Q: The target is a DUF4304 domain-containing protein from Bacteroidota: MDLTFEKRWRNLLKRMEQRFEAPVDLNGLVFLVGVQELGQHARAFKKDEKVNLMHIGICVLLLPYGYYRELGRDADGWPHFERDRELPPLTGKEQERLMKEALLDYFER
The starting binder is an antibody Fv: VH: QVQLVQSGAEVKKPGSSVKVSCKASGYTWELLNAHWVRQAPGQGLEWMGEILFFDGDTDYNQRFKGRVTITADESTSTAYMELSSLRSEDTAVYYCARVHYDILSAIHIWGQGTLVTVSS VL: DIVMTQTPLSLSVTPGQPASISCRSSQSLLNKNGKNLLHWYLQKPGQSPQLLIYEASNRASGVPDRFSGSGSGTDFTLKISRVEAEDVGVYYCMQSFDGPYTFGQGTKLEIK

Predicted starting complex, target first:
């Protein structure tokens, strides 16, 4: 059990729940990374846009790990990425831990 | 090397329900949604609906008039499709399929299919 | 619902000869980003569908270069420059422009 890690995670969730005045979980944070990196005004997103925002969030979070590199933005301002390295075959718990670590690094910078 | 493995074939009576599962193996965090598509014997492909894993948001083909329910369990990387009030014309192979994050606009990864036979 | 119409519904082709399949949609599939949300699939006998071409003209990974897609808006074409025995199956176009997503009726390709 990593008590320091779990405390950092709970503190992040608390900060984000206060900021957005709503409950936030891991997937919600990944989505927020996508929205932040898109940089558009607050708006409702269509289903296909939500898929793209989750994808953007995952790519951005994994940039420091070398799995993706940036390709620039399209005409509508949406960022694009290319996979540079094969993703590891992780269990569900290992994937969750990796994404929590990446989110902590992202938001604590 | 994501693979979608579906539950086994089922034989059902008219009026009953069937629930088909679809488990992703490999890099499950890349799989953002699940689609369900069916194919009656000797017929074409028919889209039934989709679900987004991250928030459970669904869309259904109105042709099924509320008989289809799609759910997901993100912790097990498994999507489910339940079709109720079965009729003989629901005899089909049921496919789960996923968008791969590299090609977000198209269904790319397909399960092996699950034969559901509805007969009295 | 967007209706997808394929022609022909059946092809019988001598090995080494070209094949061409048309797909027409009841409305434009060109989105505001300039992408045609029209895709081509091959279902080989006894197998699940596999993606051949996405967004009208892009070959999916591992698809031989004898397959090409073209078209825009409402009219799309899949071409096979030289048909091989392994190309036997049913070809489907599909649109992902608007829900419900819809497929063409399929085109069965057989070897003469």
């Amino acid at each position: 059990m990593d008590l320091t890690f779990e405390k950092r995670w709970r503190n992040l969730l608390k900060r984000m729940e206060q900021r957005f005045e709503a409950p936030v979980d891991l997937n919600g944070l990944v989505f927020l990374v996508g929205v932040q990196e898109l940089g558009q005004h607050a708006r409702a997103f269509k289903k296909d846009e939500k898929v793209n925002l989750m994808h953007i969030g995952i790519c951005v979070l994994l940039l420091p790990y070398g799995y993706y590199r940036e390709l620039g933005r399209d005409a509508d301002g949406w960022p694009h990425f290319e996979r540079d390295r094969e993703l590891p075959p992780l269990t569900g718990k290992e994937q969750e831990r990796l994404m929590k670590e990446a989110l902590l690094d992202y938001f604590e910078r | 090397q994501v693979q979608l493995v579906q539950s086994g074939a089922e034989v059902k009576k008219p009026g009953s329900s069937v629930k088909v599962s679809c488990k992703a193996s490999g890099y499950t965090w890349e799989l953002l949604n699940a689609h369900w598509v069916r194919q009656a014997p000797g017929q074409g492909l028919e889209w039934m609906g989709e679900i987004l894993f991250f928030d459970g948001d669904t869309d259904y083909n109105q042709r099924f008039k509320g008989r289809v329910t799609i759910t997901a369990d993100e912790s097990t990387s498994t999507a489910y499709m339940e079709l109720s009030s079965l009729r003989s014309e629901d005899t089909a192979v049921y496919y789960c399929a996923r968008v791969h994050y590299d090609i977000l606009s198209a269904i790319h990864i397909w399960g092996q299919g699950t034969l559901v036979t509805v007969s009295s | 619902d967007i209706v997808m119409t394929q022609t022909p519904l059946s092809l019988s082709v001598t090995p080494g000869q070209p094949a061409s399949i048309s797909c027409r949609s009841s409305q434009s599939l060109l989105n505001k980003n300039g992408k045609n949300l029209l895709h081509w699939y091959l279902q080989k006998p006894g197998q699940s569908p596999q993606l051949l071409i996405y967004e009208a003209s892009n070959r999916a990974s591992g698809v031989p270069d004898r397959f090409s897609g073209s078209g825009s808006g409402t009219d799309f074409t899949l071409k096979i420059s030289r048909v091989e025995a392994e190309d036997v199956g049913v070809y489907y176009c599909m649109q992902s422009f608007d829900g419900p997503y819809t497929f063409g009726q399929g085109t069965k390709l057989e070897i003469k």
What is the site like?

A: It is largely helical, with hydrophobic patches and the basic residues Lys47, Lys50 and Arg83. All structures and outcomes here are computed predictions, not measurements. H: and L: mark the binder's heavy and light chains, and unprefixed residues are the target's. Numbering is sequential along each chain. Each mutant is made from, and compared with, the best design so far, called the reference.

Q: Is the mutant with H:tryptophan 29 to threonine, H:aspartate 57 to tyrosine and L:lysine 32 to isoleucine the better binder?

A: No, it is predicted far worse. In the reference, H:Trp29 lies against Ile58, Leu62, Tyr68, Leu87 and Gln95, H:Asp57 pairs with Lys47 and Lys50, and L:Lys32 grazes Asp76. The mutant cannot be placed reliably, so lost hydrophobic bulk and charge pairing are only plausible causes.

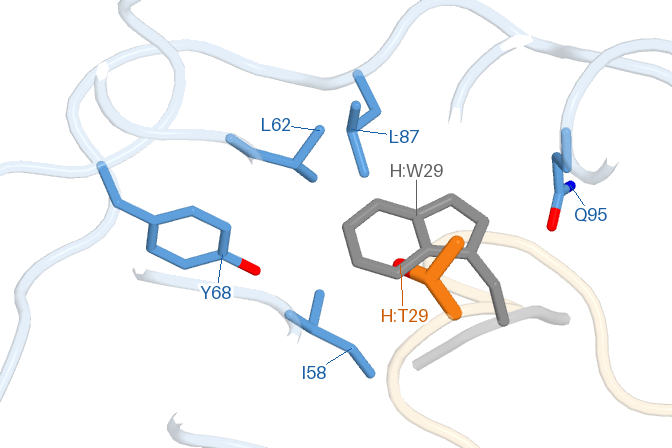
H:tryptophan 29 to threonine near Ile58 and Leu62, with the old side chain gray, the new orange and target residues blue. The close-ups each come from a single predicted structure, whose polar contacts are dashed; the discussion ignores those that don't recur across predictions.

Q: After H:tyrosine 101 to valine, how well does it bind?

A: Probably better, and this becomes the reference. The tyrosine contacts His55, Tyr68 and Arg83. Valine instead rests on Ile58 and hydrogen-bonds through its backbone to His55. Neighboring H:Asp102 gains a hydrogen bond to Tyr68 and packing against Arg83, perhaps because removing the ring makes room.

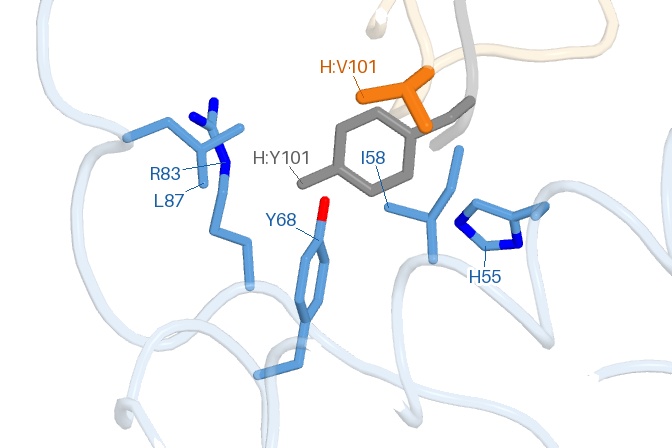
H:tyrosine 101 to valine, with His55, Ile58, Tyr68 and Arg83.

Q: Do H:glutamate 30 to asparagine and H:phenylalanine 54 to isoleucine strengthen binding?

A: Yes, stronger binding is predicted, and both carry forward. H:Glu30 only brushes Gln95, and asparagine has no lasting contact. H:Ile54 keeps Asn27 but gives up Phe31 and Met54. Meanwhile H:Leu32, H:Asp55 and H:Asp102 gain packing against Val51, Lys50 and Tyr68 respectively, so the benefit may be indirect.

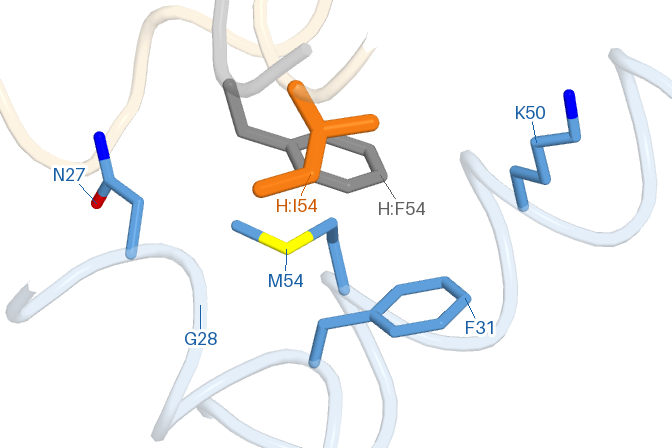
H:phenylalanine 54 to isoleucine, with Asn27, Phe31 and Met54.

Q: Do H:tryptophan 29 to phenylalanine, H:glutamate 50 to aspartate and H:isoleucine 107 to leucine make a better binder?

A: Yes, it is predicted better, and all three join the reference. H:Phe29 loses a hydrogen bond to Gln95 but still nestles among Ile58, Leu62, Leu87, Gln95 and Met99. The shorter H:Asp50 turns a contact with Lys47 into a salt bridge, and H:Ile54 now reaches Phe31. Neither residue at H:107 steadily touches the target. No single mutation can take the credit.

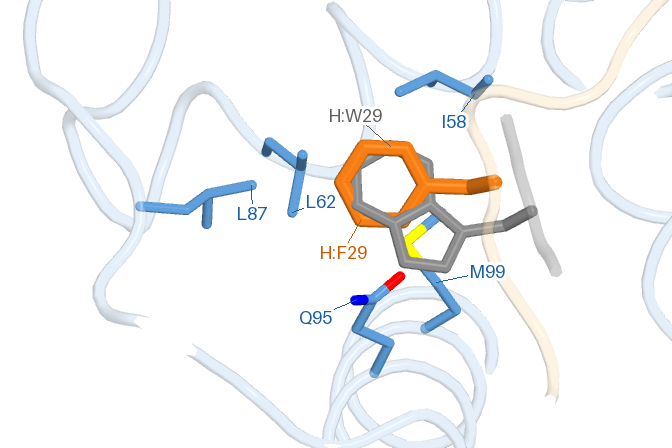
H:tryptophan 29 to phenylalanine, with Ile58, Leu62, Leu87 and Met99.

Q: How is binding after H:phenylalanine 29 to tyrosine, H:aspartate 59 to tyrosine and H:aspartate 102 to glutamine?

A: Probably about as good, so the reference stays. The binder shifts, and H:Tyr29 leaves Ile58, Leu62 and Leu87 for Leu26, Asn27 and Glu96. The salt bridges from H:Asp59 to Lys47 and H:Asp102 to Arg83 disappear. New hydrogen bonds may compensate: H:Gln102 reaches the backbone of Arg85 and Leu87, and L:Asn33 reaches His80.

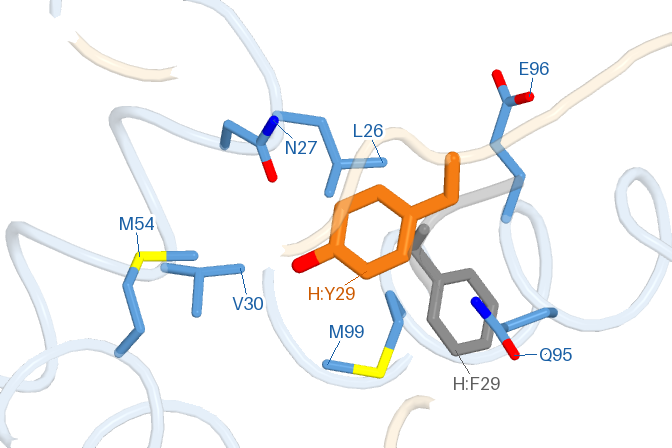
H:phenylalanine 29 to tyrosine near Leu26 and Glu96, with the old binder laid onto the new pose.

Q: Does binding strengthen with H:phenylalanine 29 to leucine, H:asparagine 33 to phenylalanine and H:valine 101 to leucine?

A: No, predicted binding weakens greatly. H:Leu29 no longer reaches Ile58, Leu62 or Leu87, and H:Leu101 loses the backbone bond to His55. H:Phe33 meets Lys47 and Val51, where asparagine only skims Val51. Vacating the hydrophobic patch may be costly, though the mutations are not separated.

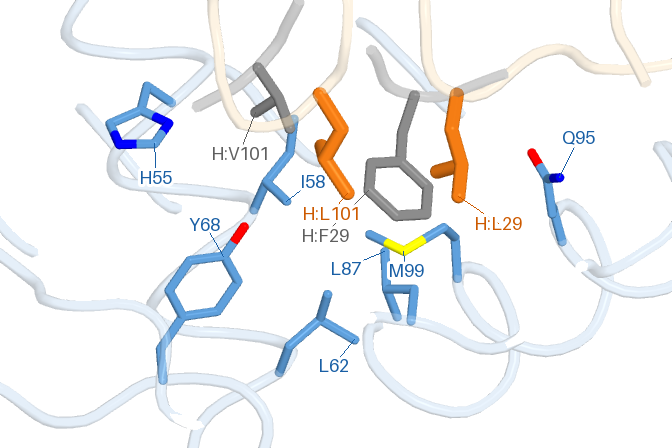
H:phenylalanine 29 to leucine and H:valine 101 to leucine, with His55, Ile58 and Leu62.

Q: How well does it bind after H:leucine 32 to glycine and H:aspartate 57 to glutamate?

A: Probably about as well, and neither is kept. Glycine gives up leucine's contact with Val51, while glutamate preserves the salt bridge to Lys50. At H:57, charge may matter more than length.

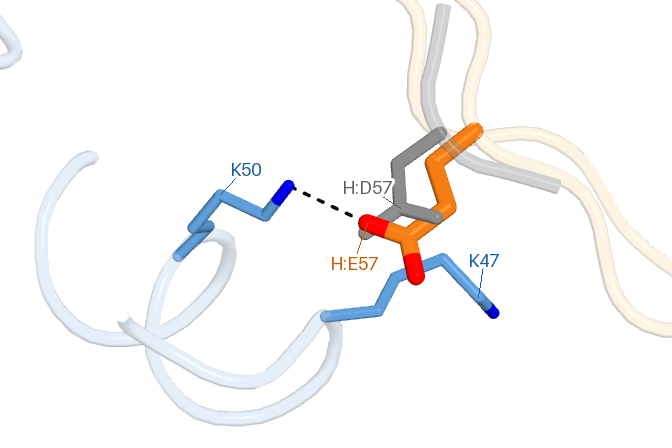
H:aspartate 57 to glutamate, with Lys47 and Lys50.

Q: Is the binder better with H:tyrosine 27 to serine, H:threonine 28 to leucine and H:threonine 58 to glutamine?

A: No, it is predicted comparable. H:Tyr27 and H:Thr28 hardly reach Gln95, whereas serine hydrogen-bonds to it and leucine leans on Glu96. Either residue at H:58 just grazes Lys47. The added contacts seem to count for little.

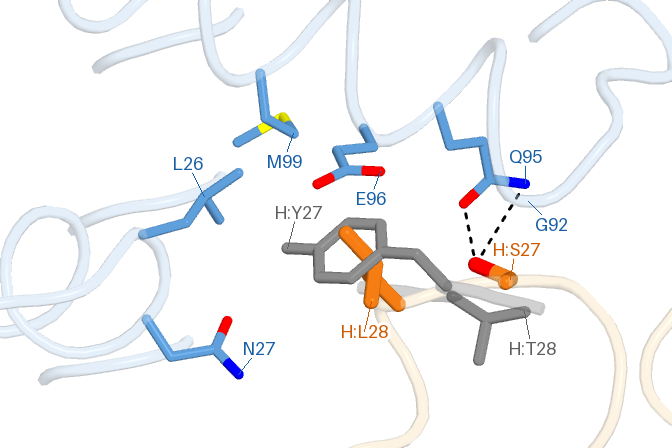
H:tyrosine 27 to serine and H:threonine 28 to leucine, with Gln95 and Glu96.

Q: How is binding after H:aspartate 59 to serine?

A: Probably much as before. A hydrogen bond replaces the salt bridge to Lys47, and H:Phe29 slips off Ile58 and Leu62. A neutral polar group may suffice because other binder acids lie near that lysine.

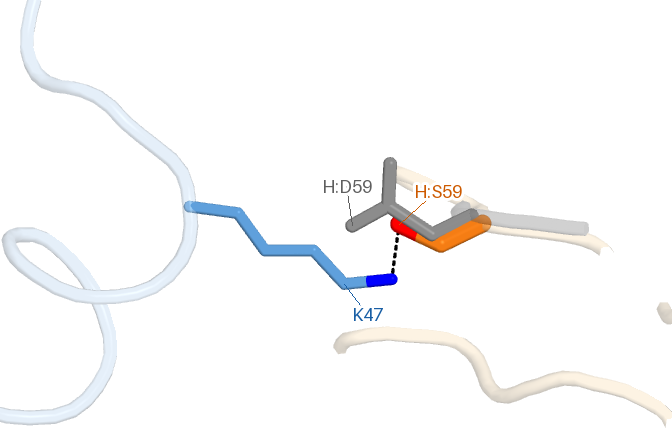
H:aspartate 59 to serine, with Lys47.

Q: Does H:isoleucine 54 to valine bring stronger binding?

A: No, predicted binding matches the reference. Valine, one carbon smaller, keeps Asn27 and Met54 but loses Phe31, a contact that appears dispensable.

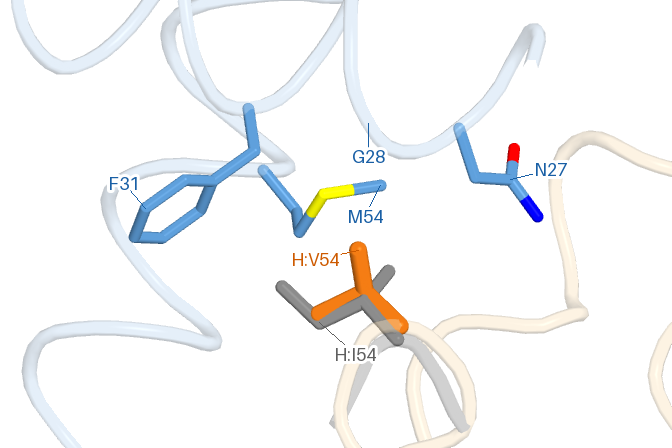
H:isoleucine 54 to valine, with Asn27, Phe31 and Met54.

Q: Is the mutant with H:asparagine 33 to phenylalanine and H:aspartate 57 to tyrosine better?

A: No, it is predicted far worse. Its placement is too uncertain to give new contacts. Tyrosine cannot reproduce H:Asp57's salt bridge to Lys50, and phenylalanine may crowd the space near Val51. Each also appears in an earlier, much poorer mutant, but never alone.

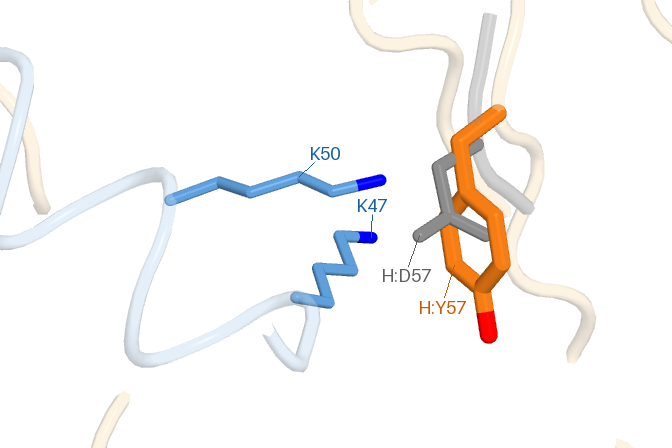
H:aspartate 57 to tyrosine, with Lys47 and Lys50.

Q: After H:aspartate 55 to tyrosine and H:aspartate 102 to glutamine, how well does it bind?

A: Probably less well. H:Tyr55 lies against Phe31 and Lys50, and H:Gln102 bonds to Tyr68 and the Leu87 backbone, but the salt bridges to Lys50 and Arg83 are gone. H:Phe29 also loses Ile58 and Leu62, and H:Asp59 nears the like-charged Asp48. These costs seem to outweigh the new contacts.

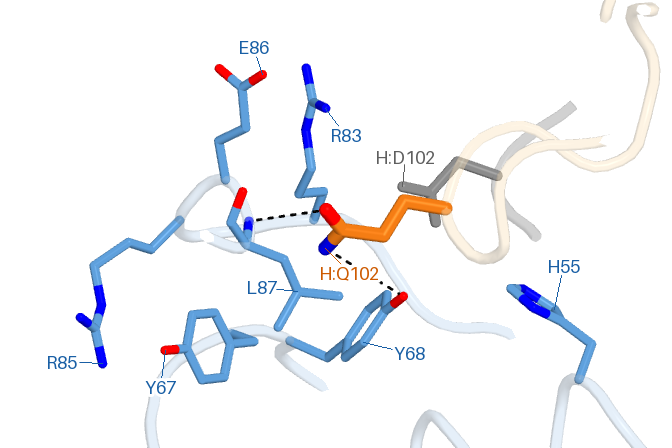
H:aspartate 102 to glutamine, with Tyr68, Arg83 and Leu87.

Q: Do H:threonine 28 to isoleucine, H:phenylalanine 29 to tryptophan and H:aspartate 50 to glutamate strengthen binding?

A: No, computed binding is about level with the reference. H:Ile28 gains packing and a backbone hydrogen bond with Gln95, the larger H:Trp29 loses Leu62 and Leu87, and H:Glu50 still pairs with Lys47. Gains and losses may cancel.

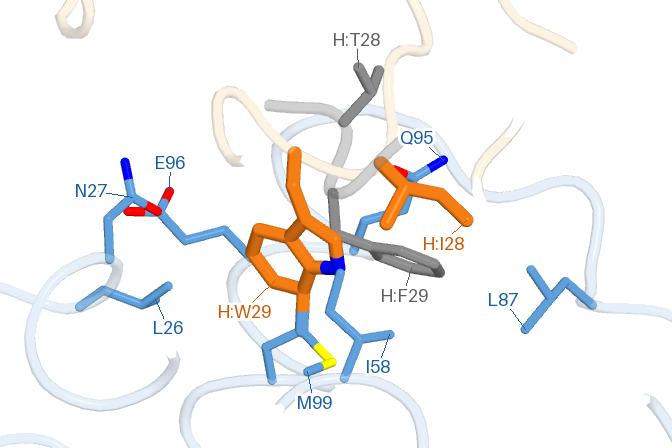
H:phenylalanine 29 to tryptophan and H:threonine 28 to isoleucine, with Ile58, Gln95 and Met99.

Q: Do H:tyrosine 27 to histidine, H:aspartate 50 to glutamate and H:isoleucine 54 to phenylalanine give a better binder?

A: No, it is predicted worse. H:His27 engages Gln95 more fully, H:Glu50 retains the Lys47 salt bridge, and H:Phe54 trades Asn27 for Lys50. These contacts do not clearly explain the decline, though the earlier gain with H:Ile54 also suggests a smaller side chain fits better.

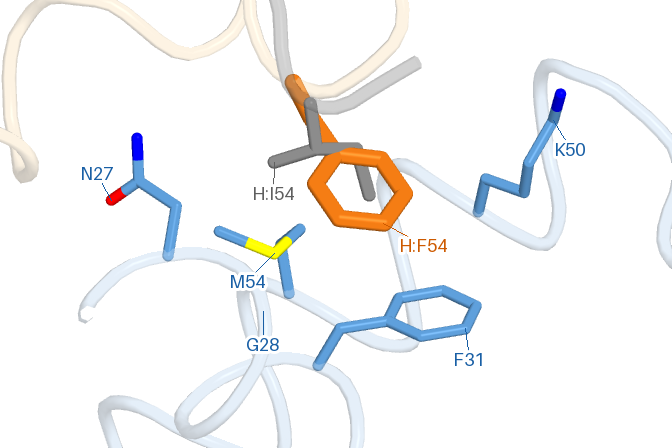
H:isoleucine 54 to phenylalanine, with Asn27, Phe31 and Lys50.

Q: How is binding after H:tyrosine 27 to leucine and H:aspartate 55 to isoleucine?

A: Probably far weaker. H:Leu27 settles against Gln95, and H:Ile55 touches Phe31 and Lys50 but cannot form aspartate's salt bridge. H:Ile54 loses Phe31, and H:Asp102 loses its packing against Tyr68. Both mutants lacking H:Asp55 fare worse, which points to its charge.

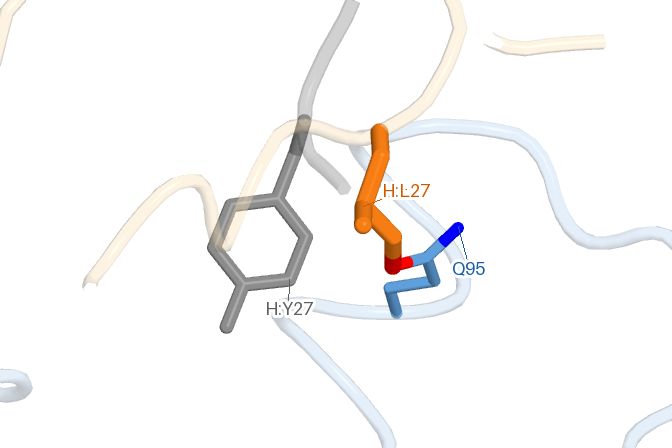
H:tyrosine 27 to leucine near Gln95, with the old binder laid onto the new pose.

Q: Which design ranks highest?

A: The reference carrying H:Phe29, H:Asn30, H:Asp50, H:Ile54, H:Val101 and H:Leu107. It is predicted to bind far better than the start, with moderate confidence in its interface. Its sequence is: VH: QVQLVQSGAEVKKPGSSVKVSCKASGYTFNLLNAHWVRQAPGQGLEWMGDILFIDGDTDYNQRFKGRVTITADESTSTAYMELSSLRSEDTAVYYCARVHVDILSALHIWGQGTLVTVSS VL: DIVMTQTPLSLSVTPGQPASISCRSSQSLLNKNGKNLLHWYLQKPGQSPQLLIYEASNRASGVPDRFSGSGSGTDFTLKISRVEAEDVGVYYCMQSFDGPYTFGQGTKLEIK

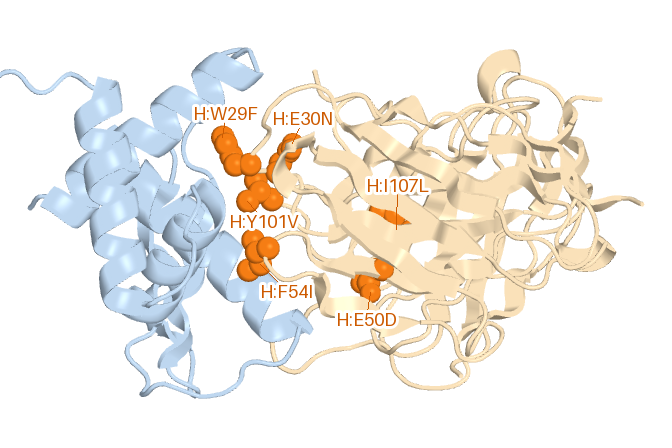
The whole complex, with the target pale blue, the binder pale orange and side chains that differ from the start as orange spheres.

Q: What does this target want from a binder?

A: The predictions favor an interface carried by the heavy chain. They favor an aromatic ring at H:29, where phenylalanine covers Ile58, Leu62, Leu87 and Met99, and compact branched side chains at H:54, beside Asn27 and Met54, and H:101, beside His55 and Ile58. Acids at H:50, H:55 and H:57 suit Lys47 and Lys50, while H:59 tolerates serine. H:Asp102 complements Tyr68 and Arg83.

They disfavor tyrosine at H:101. Judging only from combined mutations, they also disfavor threonine or leucine at H:29, phenylalanine at H:33 or H:54, and hydrophobic or aromatic replacements for the acids at H:55 and H:57.